Interviewer: The most distinctive residue of this site is an arginine in a loop of the target, a helix-turn-helix protein from Flavobacteriaceae. The sequence may be just one domain of that protein.

The target reads: MKTDSIILLKLIGRRIKELREQKNLSQLQLANEVDLSKTHLGRIERAESNVTVESLTRIANYFEVRITYFFESEE

The starting antibody Fv reads: VH: EVQLVESGGGLIQPGGSLRLSCAASGLIVEENDMSWVRQAPGKGLEWVSVLIDSERTKYAGSVKGRFTISRDNSKNTLYLQMNSLRAEDTAVYYCARQRYFGRMDVWGQGTTVTVSS VL: DIQMTQSPSSLSASVGDRVTITCRASQSIKKYLNWYQQKPGKAPKLLIYAASKLRSGVPSRFSGSGSGTDFTLTISSLQPEDFATYYCQQGMLTKPLTFGPGTKVDIK

The two are predicted to dock like this:
Amino acid sequence: MKTDSIILLKLIGRRIKELREQKNLSQLQLANEVDLSKTHLGRIERAESNVTVESLTRIANYFEVRITYFFESEE
Amino acid sequence: EVQLVESGGGLIQPGGSLRLSCAASGLIVEENDMSWVRQAPGKGLEWVSVLIDSERTKYAGSVKGRFTISRDNSKNTLYLQMNSLRAEDTAVYYCARQRYFGRMDVWGQGTTVTVSS
Amino acid sequence: DIQMTQSPSSLSASVGDRVTITCRASQSIKKYLNWYQQKPGKAPKLLIYAASKLRSGVPSRFSGSGSGTDFTLTISSLQPEDFATYYCQQGMLTKPLTFGPGTKVDIK
């Protein structure tokens, strides 16, 4: 079976948004913490652009979660 | 089948130290967020600690500086090192797997720690 | 830290009754609320996560609702095996996890 990349990008974006909202951060505030532009972070959250492993690692480190959290499906 | 089995509880004097173990089967401790949760006699549940990976751990304020969560990957076992124990630490200690939404979907049976003179 | 409260602290009910338990958070936790059942001498058991999602294998008489600060667990028709203590727990991964104080459901 093949995983469609857009399905994965949507999951990643939703997980980033969930963590950001748990800390009551704006997209700009998170983008500054993880060295992204606000526009780029917004596109990542909406699955409108790709995200690098380096960027995901910085986001995971900022929120203190495993990088695998961004790929974890619901039950 | 996923199982978590705690051990190492017992009776200890205040100021003493104790190490709890949580042996896992059916899941890999290194690959999961693993938590300790305790319950004092007749009381509710209190989250104690989570091990996310070797560099990231979190503790409840009541135990920070006294308790250390760790793992041994070769034994697939989670640990809780408890130092400077107090009467207030008396509880049943559970280990649990922590998932997204902060849910704990697998629990051990618990091990009892009694801190008394 | 996010403080959780539950109401009532205990209740008595008969088999077949509709039971409602409420949980409140000291600040918005959106949908990040989990419910557990615990019987004496046993570990807690996850029933509901993300406020309303039923864990696989949990009977459909259990339901959860709410978002923000106010949440409800409902048992539509209480069964003998449902006499237990129920805990809510906020699941905000960016903060220390906290449980409510519990609601004990006893036989009338």

How does the antibody meet that arginine?

Designer: Arg66 forms a salt bridge with H:Asp33 and hydrogen bonds with the backbones of H:Glu30, H:Asn32 and H:Ile52. The light chain rests on a helix carrying Glu18, Gln22 and Lys23, while CDR-H3 reaches Tyr69 and Glu72. H: and L: mark the heavy and light chains, unprefixed residues are the target's, and numbering is sequential along each chain. All structures and binding effects here are computed rather than measured, reflecting how a prediction judges the interface. The best design so far serves as the baseline.

Interviewer: What does phenylalanine in place of L:Tyr32 do?

Designer: It is predicted to be neutral. Either ring in CDR-L1 lies against Glu18 and Gln22, so the hydroxyl seems dispensable. The baseline stands.

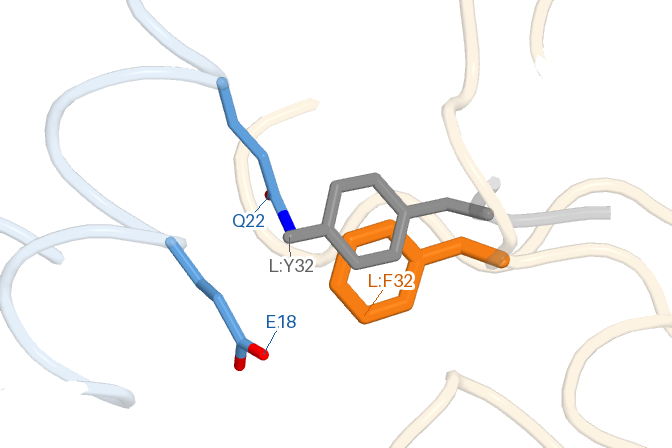
Phenylalanine in place of L:Tyr32 beside Glu18 and Gln22, with the old side chain gray, the new one orange and target residues blue. Here and below, any dashes link polar atoms that lie close in one sampled model; the text counts only contacts that most of the models share.

Interviewer: And serines in place of both L:Lys30 and L:Lys31?

Designer: The pair is predicted to be harmless, though it is not adopted. These CDR-L1 lysines only graze Glu21 and Glu18, and the serines make no lasting contact, so there is apparently little to lose.

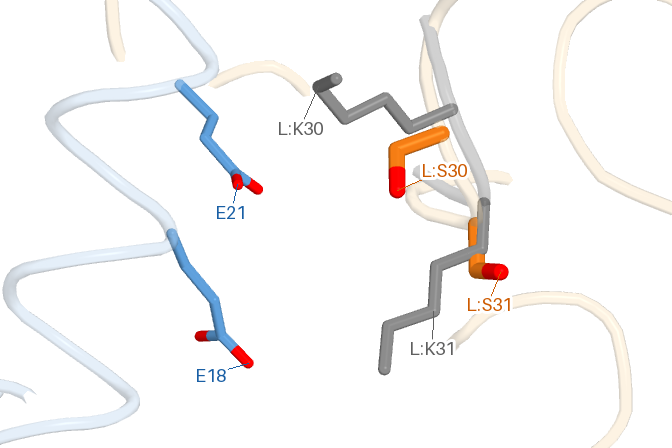
Serines in place of L:Lys30 and L:Lys31, with Glu18 and Glu21.

Interviewer: How about lysine in place of L:Ser56?

Designer: Predicted affinity is about unchanged, and the serine stays. Neither residue at this CDR-L2 position keeps in touch with the target.

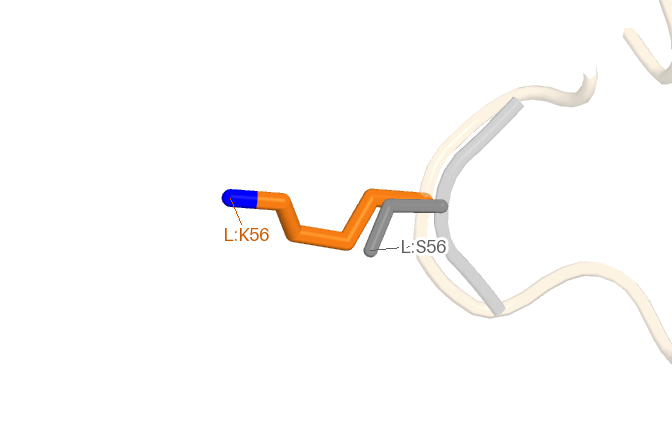
Lysine in place of L:Ser56, with no target residue near enough to draw.

Interviewer: What happens with leucine in place of H:Arg56?

Designer: That design underperforms in silico and is dropped. The CDR-H2 arginine hydrogen bonds to Asn61 and the backbones of Ala60 and Val65, and leans on Glu64. The leucine design has no reliable placement, but its side chain cannot form hydrogen bonds and probably suits this polar patch poorly.

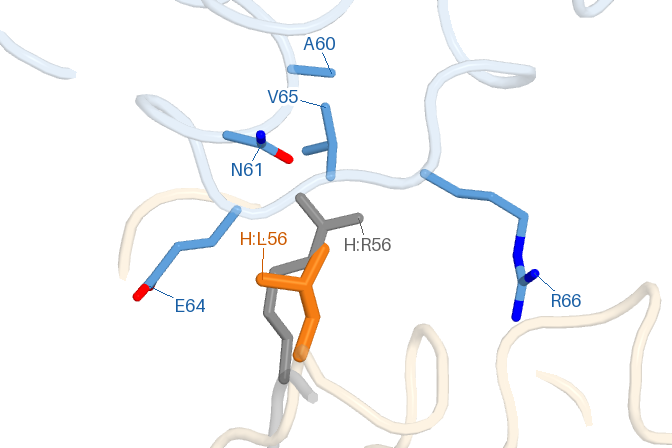
Leucine in place of H:Arg56, with Ala60, Asn61, Glu64, Val65 and Arg66.

Interviewer: And glutamate in place of H:Val29?

Designer: This is expected to reduce affinity, so valine remains. It only brushes Arg66, and the new complex is too uncertain to interpret. Perhaps a charge here unsettles CDR-H1, whose backbone holds that arginine.

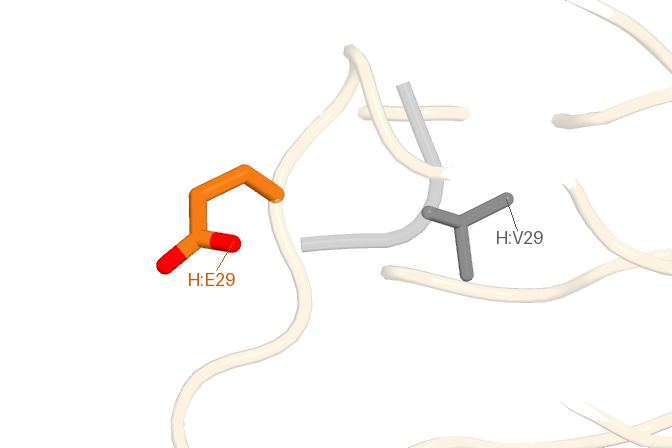
Glutamate in place of H:Val29, laid onto the earlier design's pose, with no target residue in drawing range.

Interviewer: How does threonine in place of H:Ile52 fare?

Designer: It comes out far behind in the prediction, with no dependable binding arrangement, and is discarded. In CDR-H2, the isoleucine presses against Val65 while its backbone bonds to Arg66. A smaller, more polar side chain may weaken the packing that positions that backbone.

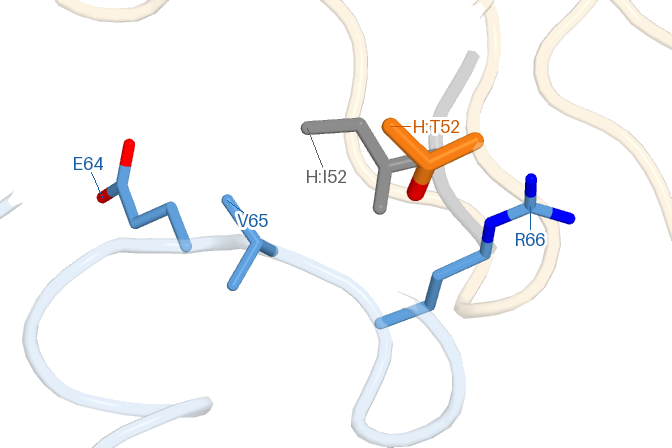
Threonine in place of H:Ile52, with Glu64, Val65 and Arg66.

Interviewer: What about tyrosine in place of L:Lys30 with methionine in place of L:Leu93?

Designer: Together they are predicted to be harmful, and neither is kept. The lysine scarcely reaches Glu21, whereas the CDR-L3 leucine contacts Tyr69 and bonds through its backbone to Gln22. The new design's placement is uncertain, and either substitution could be responsible.

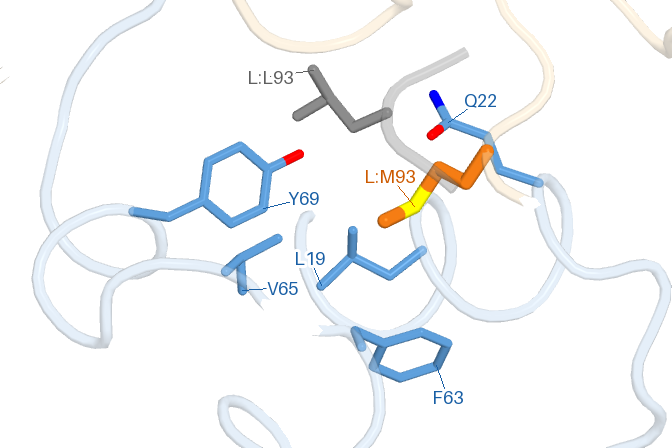
Methionine in place of L:Leu93, with Leu19, Gln22, Phe63, Val65 and Tyr69.

Interviewer: And proline in place of H:Val29 with leucine in place of H:Asp33?

Designer: The combination is predicted to be strongly deleterious, so the baseline holds. No trustworthy complex emerges. Leucine cannot replace the aspartate's salt bridge to Arg66, and proline could distort CDR-H1, but the two effects cannot be separated.

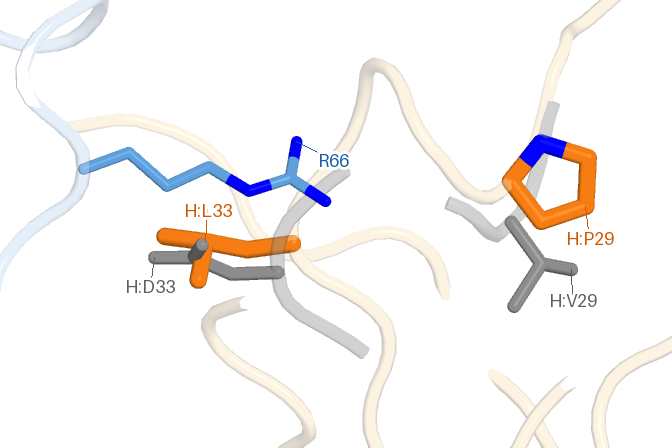
Leucine in place of H:Asp33 and proline in place of H:Val29, with Arg66.

Interviewer: What comes of tryptophan in place of L:Tyr32 plus phenylalanine in place of L:Thr94?

Designer: This design is expected to enhance affinity and becomes the baseline. Tryptophan keeps the contacts with Glu18 and Gln22. In CDR-L3, phenylalanine gives up threonine's hydrogen bonds to Gln22 but still lies against it and Lys23, and now reaches Leu19 and Phe63. Covering those hydrophobic residues plausibly helps, though the credit belongs to the pair. Elsewhere, H:Phe101 gains contact with Glu18, and H:Arg56 loses its bonds to Ala60 and Asn61.

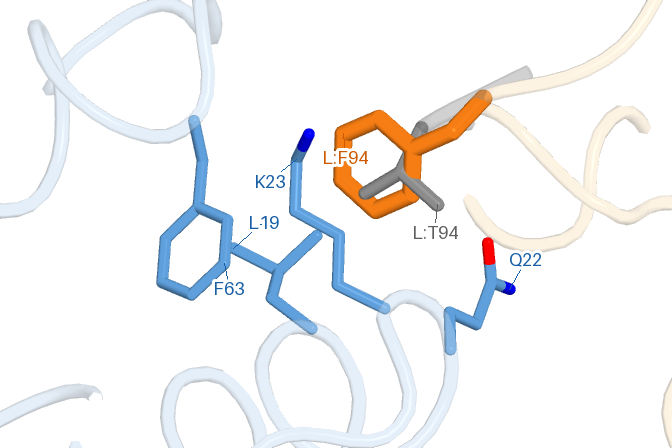
Phenylalanine in place of L:Thr94, with Leu19, Gln22, Lys23 and Phe63.

Interviewer: On that background, what does isoleucine in place of L:Met92 do?

Designer: It comes out level in the prediction, so methionine stays. Both rest on Gln22 from CDR-L3. L:Lys31 gains a salt bridge to Glu18 and L:Phe94 slips off Leu19, among other shifts with no evident net effect.

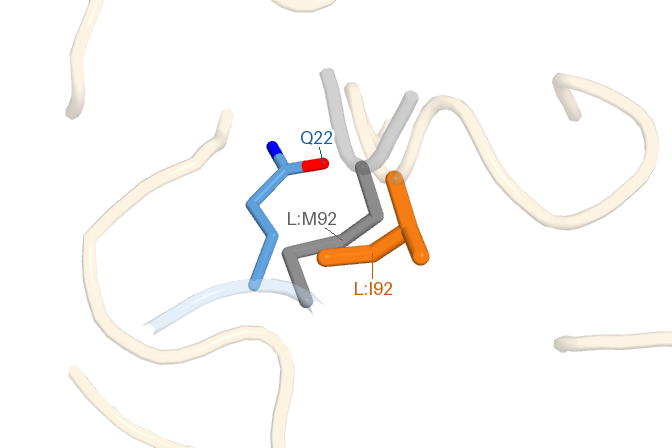
Isoleucine in place of L:Met92, beside Gln22.

Interviewer: And isoleucine in place of L:Leu93?

Designer: That outperforms the baseline in silico and is carried forward. The local contacts don't explain why, since both residues make the same backbone hydrogen bond to Gln22. H:Arg99 and H:Tyr100 gain packing against Glu72, so branching closer to the backbone may subtly adjust how the antibody sits.

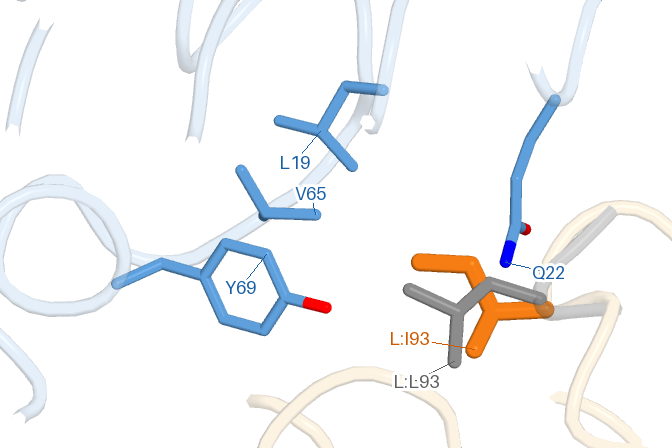
Isoleucine in place of L:Leu93, with Leu19, Gln22, Val65 and Tyr69.

Interviewer: What about leucine in place of H:Tyr100?

Designer: The substitution is predicted to be neutral and is not taken up. The CDR-H3 tyrosine touches Arg15, Tyr69, Glu72 and Glu74, with hydrogen bonds to the glutamates. Leucine retains only the packing on Arg15 and Tyr69, which suggests those bonds add little.

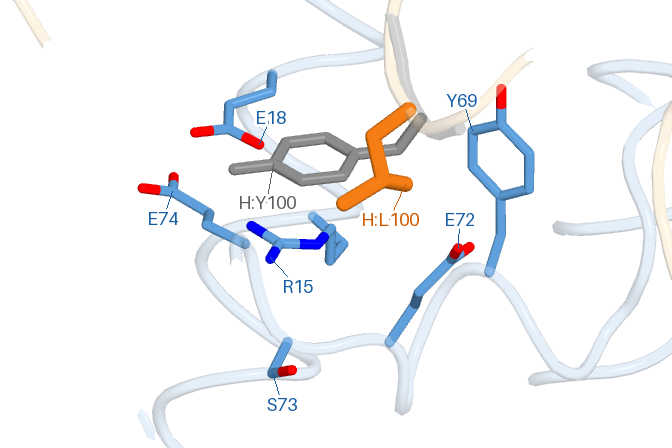
Leucine in place of H:Tyr100, with Arg15, Glu18, Tyr69, Glu72, Ser73 and Glu74.

Interviewer: How does asparagine in place of L:Lys30 fare with threonine in place of L:Phe94?

Designer: A large drop in affinity is expected, and both are rejected. Asparagine hardly reaches Glu21, on which the lysine now rests. Threonine bonds through its backbone to Gln22 and touches Lys23 but leaves Leu19 and Phe63, while H:Phe101 loses Glu18 and Leu19. Since serine is tolerated at L:30 in an earlier design, the missing ring is the likelier cause, though it is not isolated.

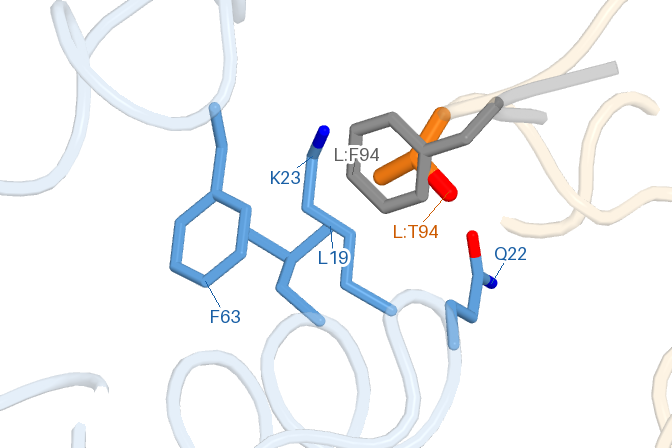
Threonine in place of L:Phe94, with Leu19, Gln22, Lys23 and Phe63.

Interviewer: And aspartate in place of H:Glu30 with asparagine in place of H:Arg56?

Designer: They are predicted to be harmless, leaving the baseline as it is. The backbone bond from H:30 to Arg66 disappears, and asparagine bonds to the backbone of Glu64, against which the arginine only packs. Given the leucine result, H:56 may need polarity more than charge, although the backgrounds differ.

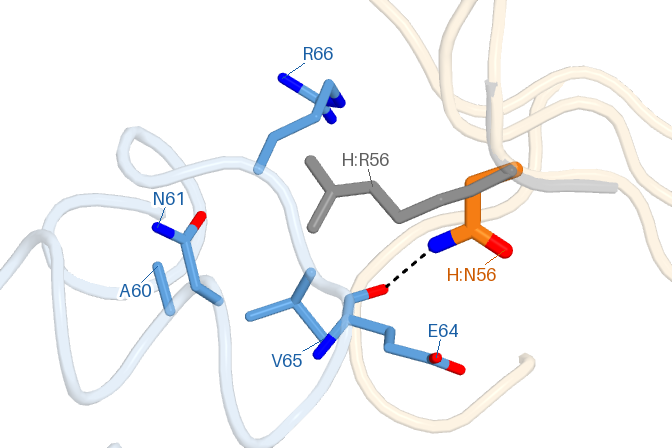
Asparagine in place of H:Arg56, with Ala60, Asn61, Glu64, Val65 and Arg66.

Interviewer: What does threonine in place of H:Arg99 do?

Designer: It is predicted to be beneficial and joins the baseline. The arginine's salt bridge to Glu72 goes, and threonine merely grazes Tyr69. However, H:Tyr100 now packs on and hydrogen bonds to Thr68, while H:Phe101 takes over its contact with Arg15. A shorter side chain may let CDR-H3 settle better, outweighing the lost charge pair.

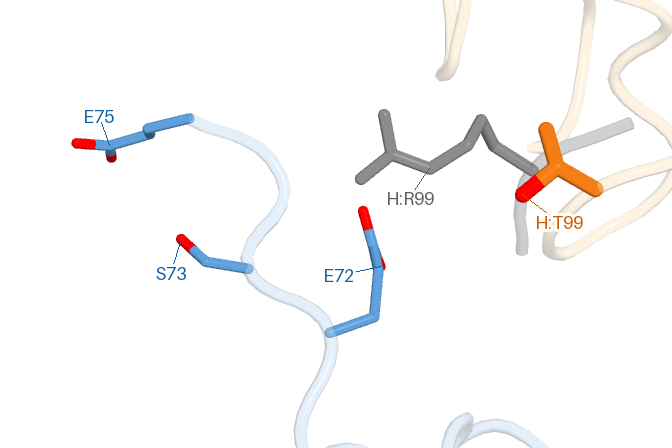
Threonine in place of H:Arg99, with Glu72, Ser73 and Glu75.

Interviewer: And arginine in place of H:Asp33?

Designer: This underperforms badly in silico, so aspartate stays. The new arginine contacts Tyr69 and pairs with Glu72, but the salt bridge to Arg66 is gone and H:Tyr100 leaves Thr68. Both designs lacking this aspartate fall far behind, which suggests Arg66 needs its negative partner.

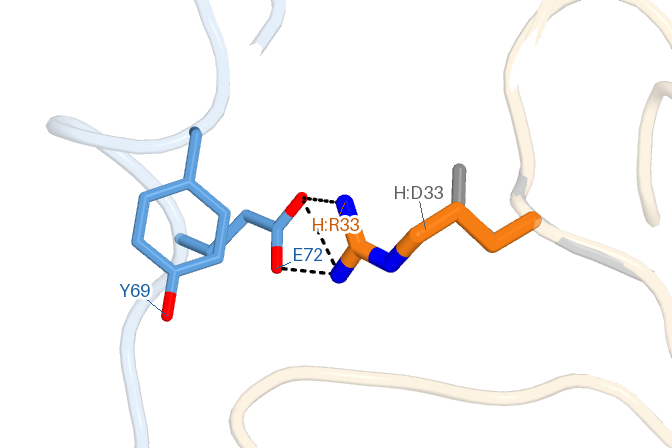
Arginine in place of H:Asp33, with the old binder laid onto the new pose and Tyr69 and Glu72 shown.

Interviewer: With threonine now next door, what about leucine in place of H:Tyr100?

Designer: Again the prediction shows about a tie, and tyrosine is retained. Leucine loses the packing and hydrogen bond with Thr68 but stays against Tyr69 and Glu72. Contact with Tyr69 persists in both backgrounds, so hydrophobic bulk there may be enough.

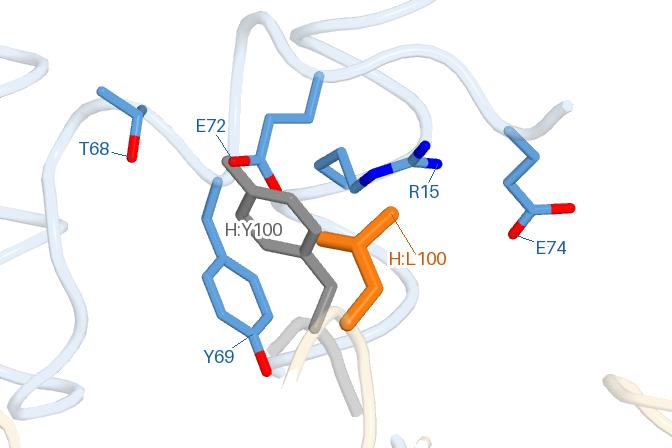
Leucine in place of H:Tyr100, with Arg15, Thr68, Tyr69, Glu72 and Glu74.

Interviewer: Which design is best overall?

Designer: The one carrying L:Trp32, L:Ile93, L:Phe94 and H:Thr99. It comes out far ahead of the start in the prediction, with a confidently modelled interface.

Its sequence is: VH: EVQLVESGGGLIQPGGSLRLSCAASGLIVEENDMSWVRQAPGKGLEWVSVLIDSERTKYAGSVKGRFTISRDNSKNTLYLQMNSLRAEDTAVYYCARQTYFGRMDVWGQGTTVTVSS VL: DIQMTQSPSSLSASVGDRVTITCRASQSIKKWLNWYQQKPGKAPKLLIYAASKLRSGVPSRFSGSGSGTDFTLTISSLQPEDFATYYCQQGMIFKPLTFGPGTKVDIK

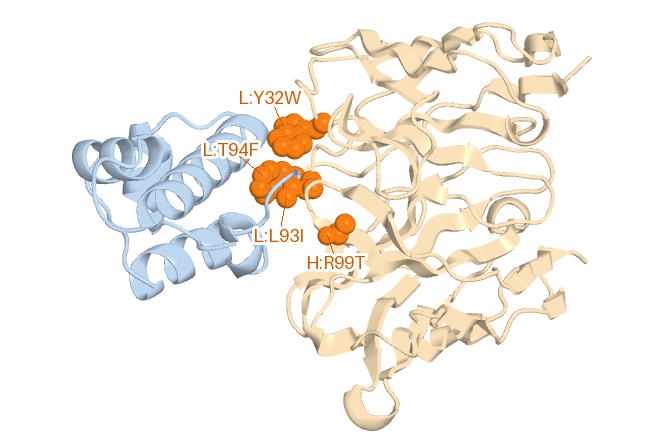
The final complex, with the target pale blue, the binder pale orange and side chains that differ from the start as orange spheres.

Interviewer: So what does this target want from a binder?

Designer: The predictions favor holding Arg66 with a negative side chain at H:33 and backbone hydrogen bonds from CDR-H1 and CDR-H2, with H:Val29 and H:Ile52 preserved and a polar residue at H:56. On the helical side, they favor aromatic rings at L:32, against Glu18 and Gln22, and at L:94, reaching Leu19 and Phe63, with isoleucine at L:93. In CDR-H3, they prefer threonine to arginine at H:99 and accept tyrosine or leucine at H:100. H:Phe101, never varied, spans Arg15, Glu18, Leu19, Gln22 and Tyr69.

They argue against a positive charge at H:33, an acid at H:29, threonine at H:52, leucine at H:56 and, probably, shrinking L:Phe94. Salt bridges to Glu72 are not worth chasing in these predictions if they cost the pairing with Arg66 or close packing around Tyr69.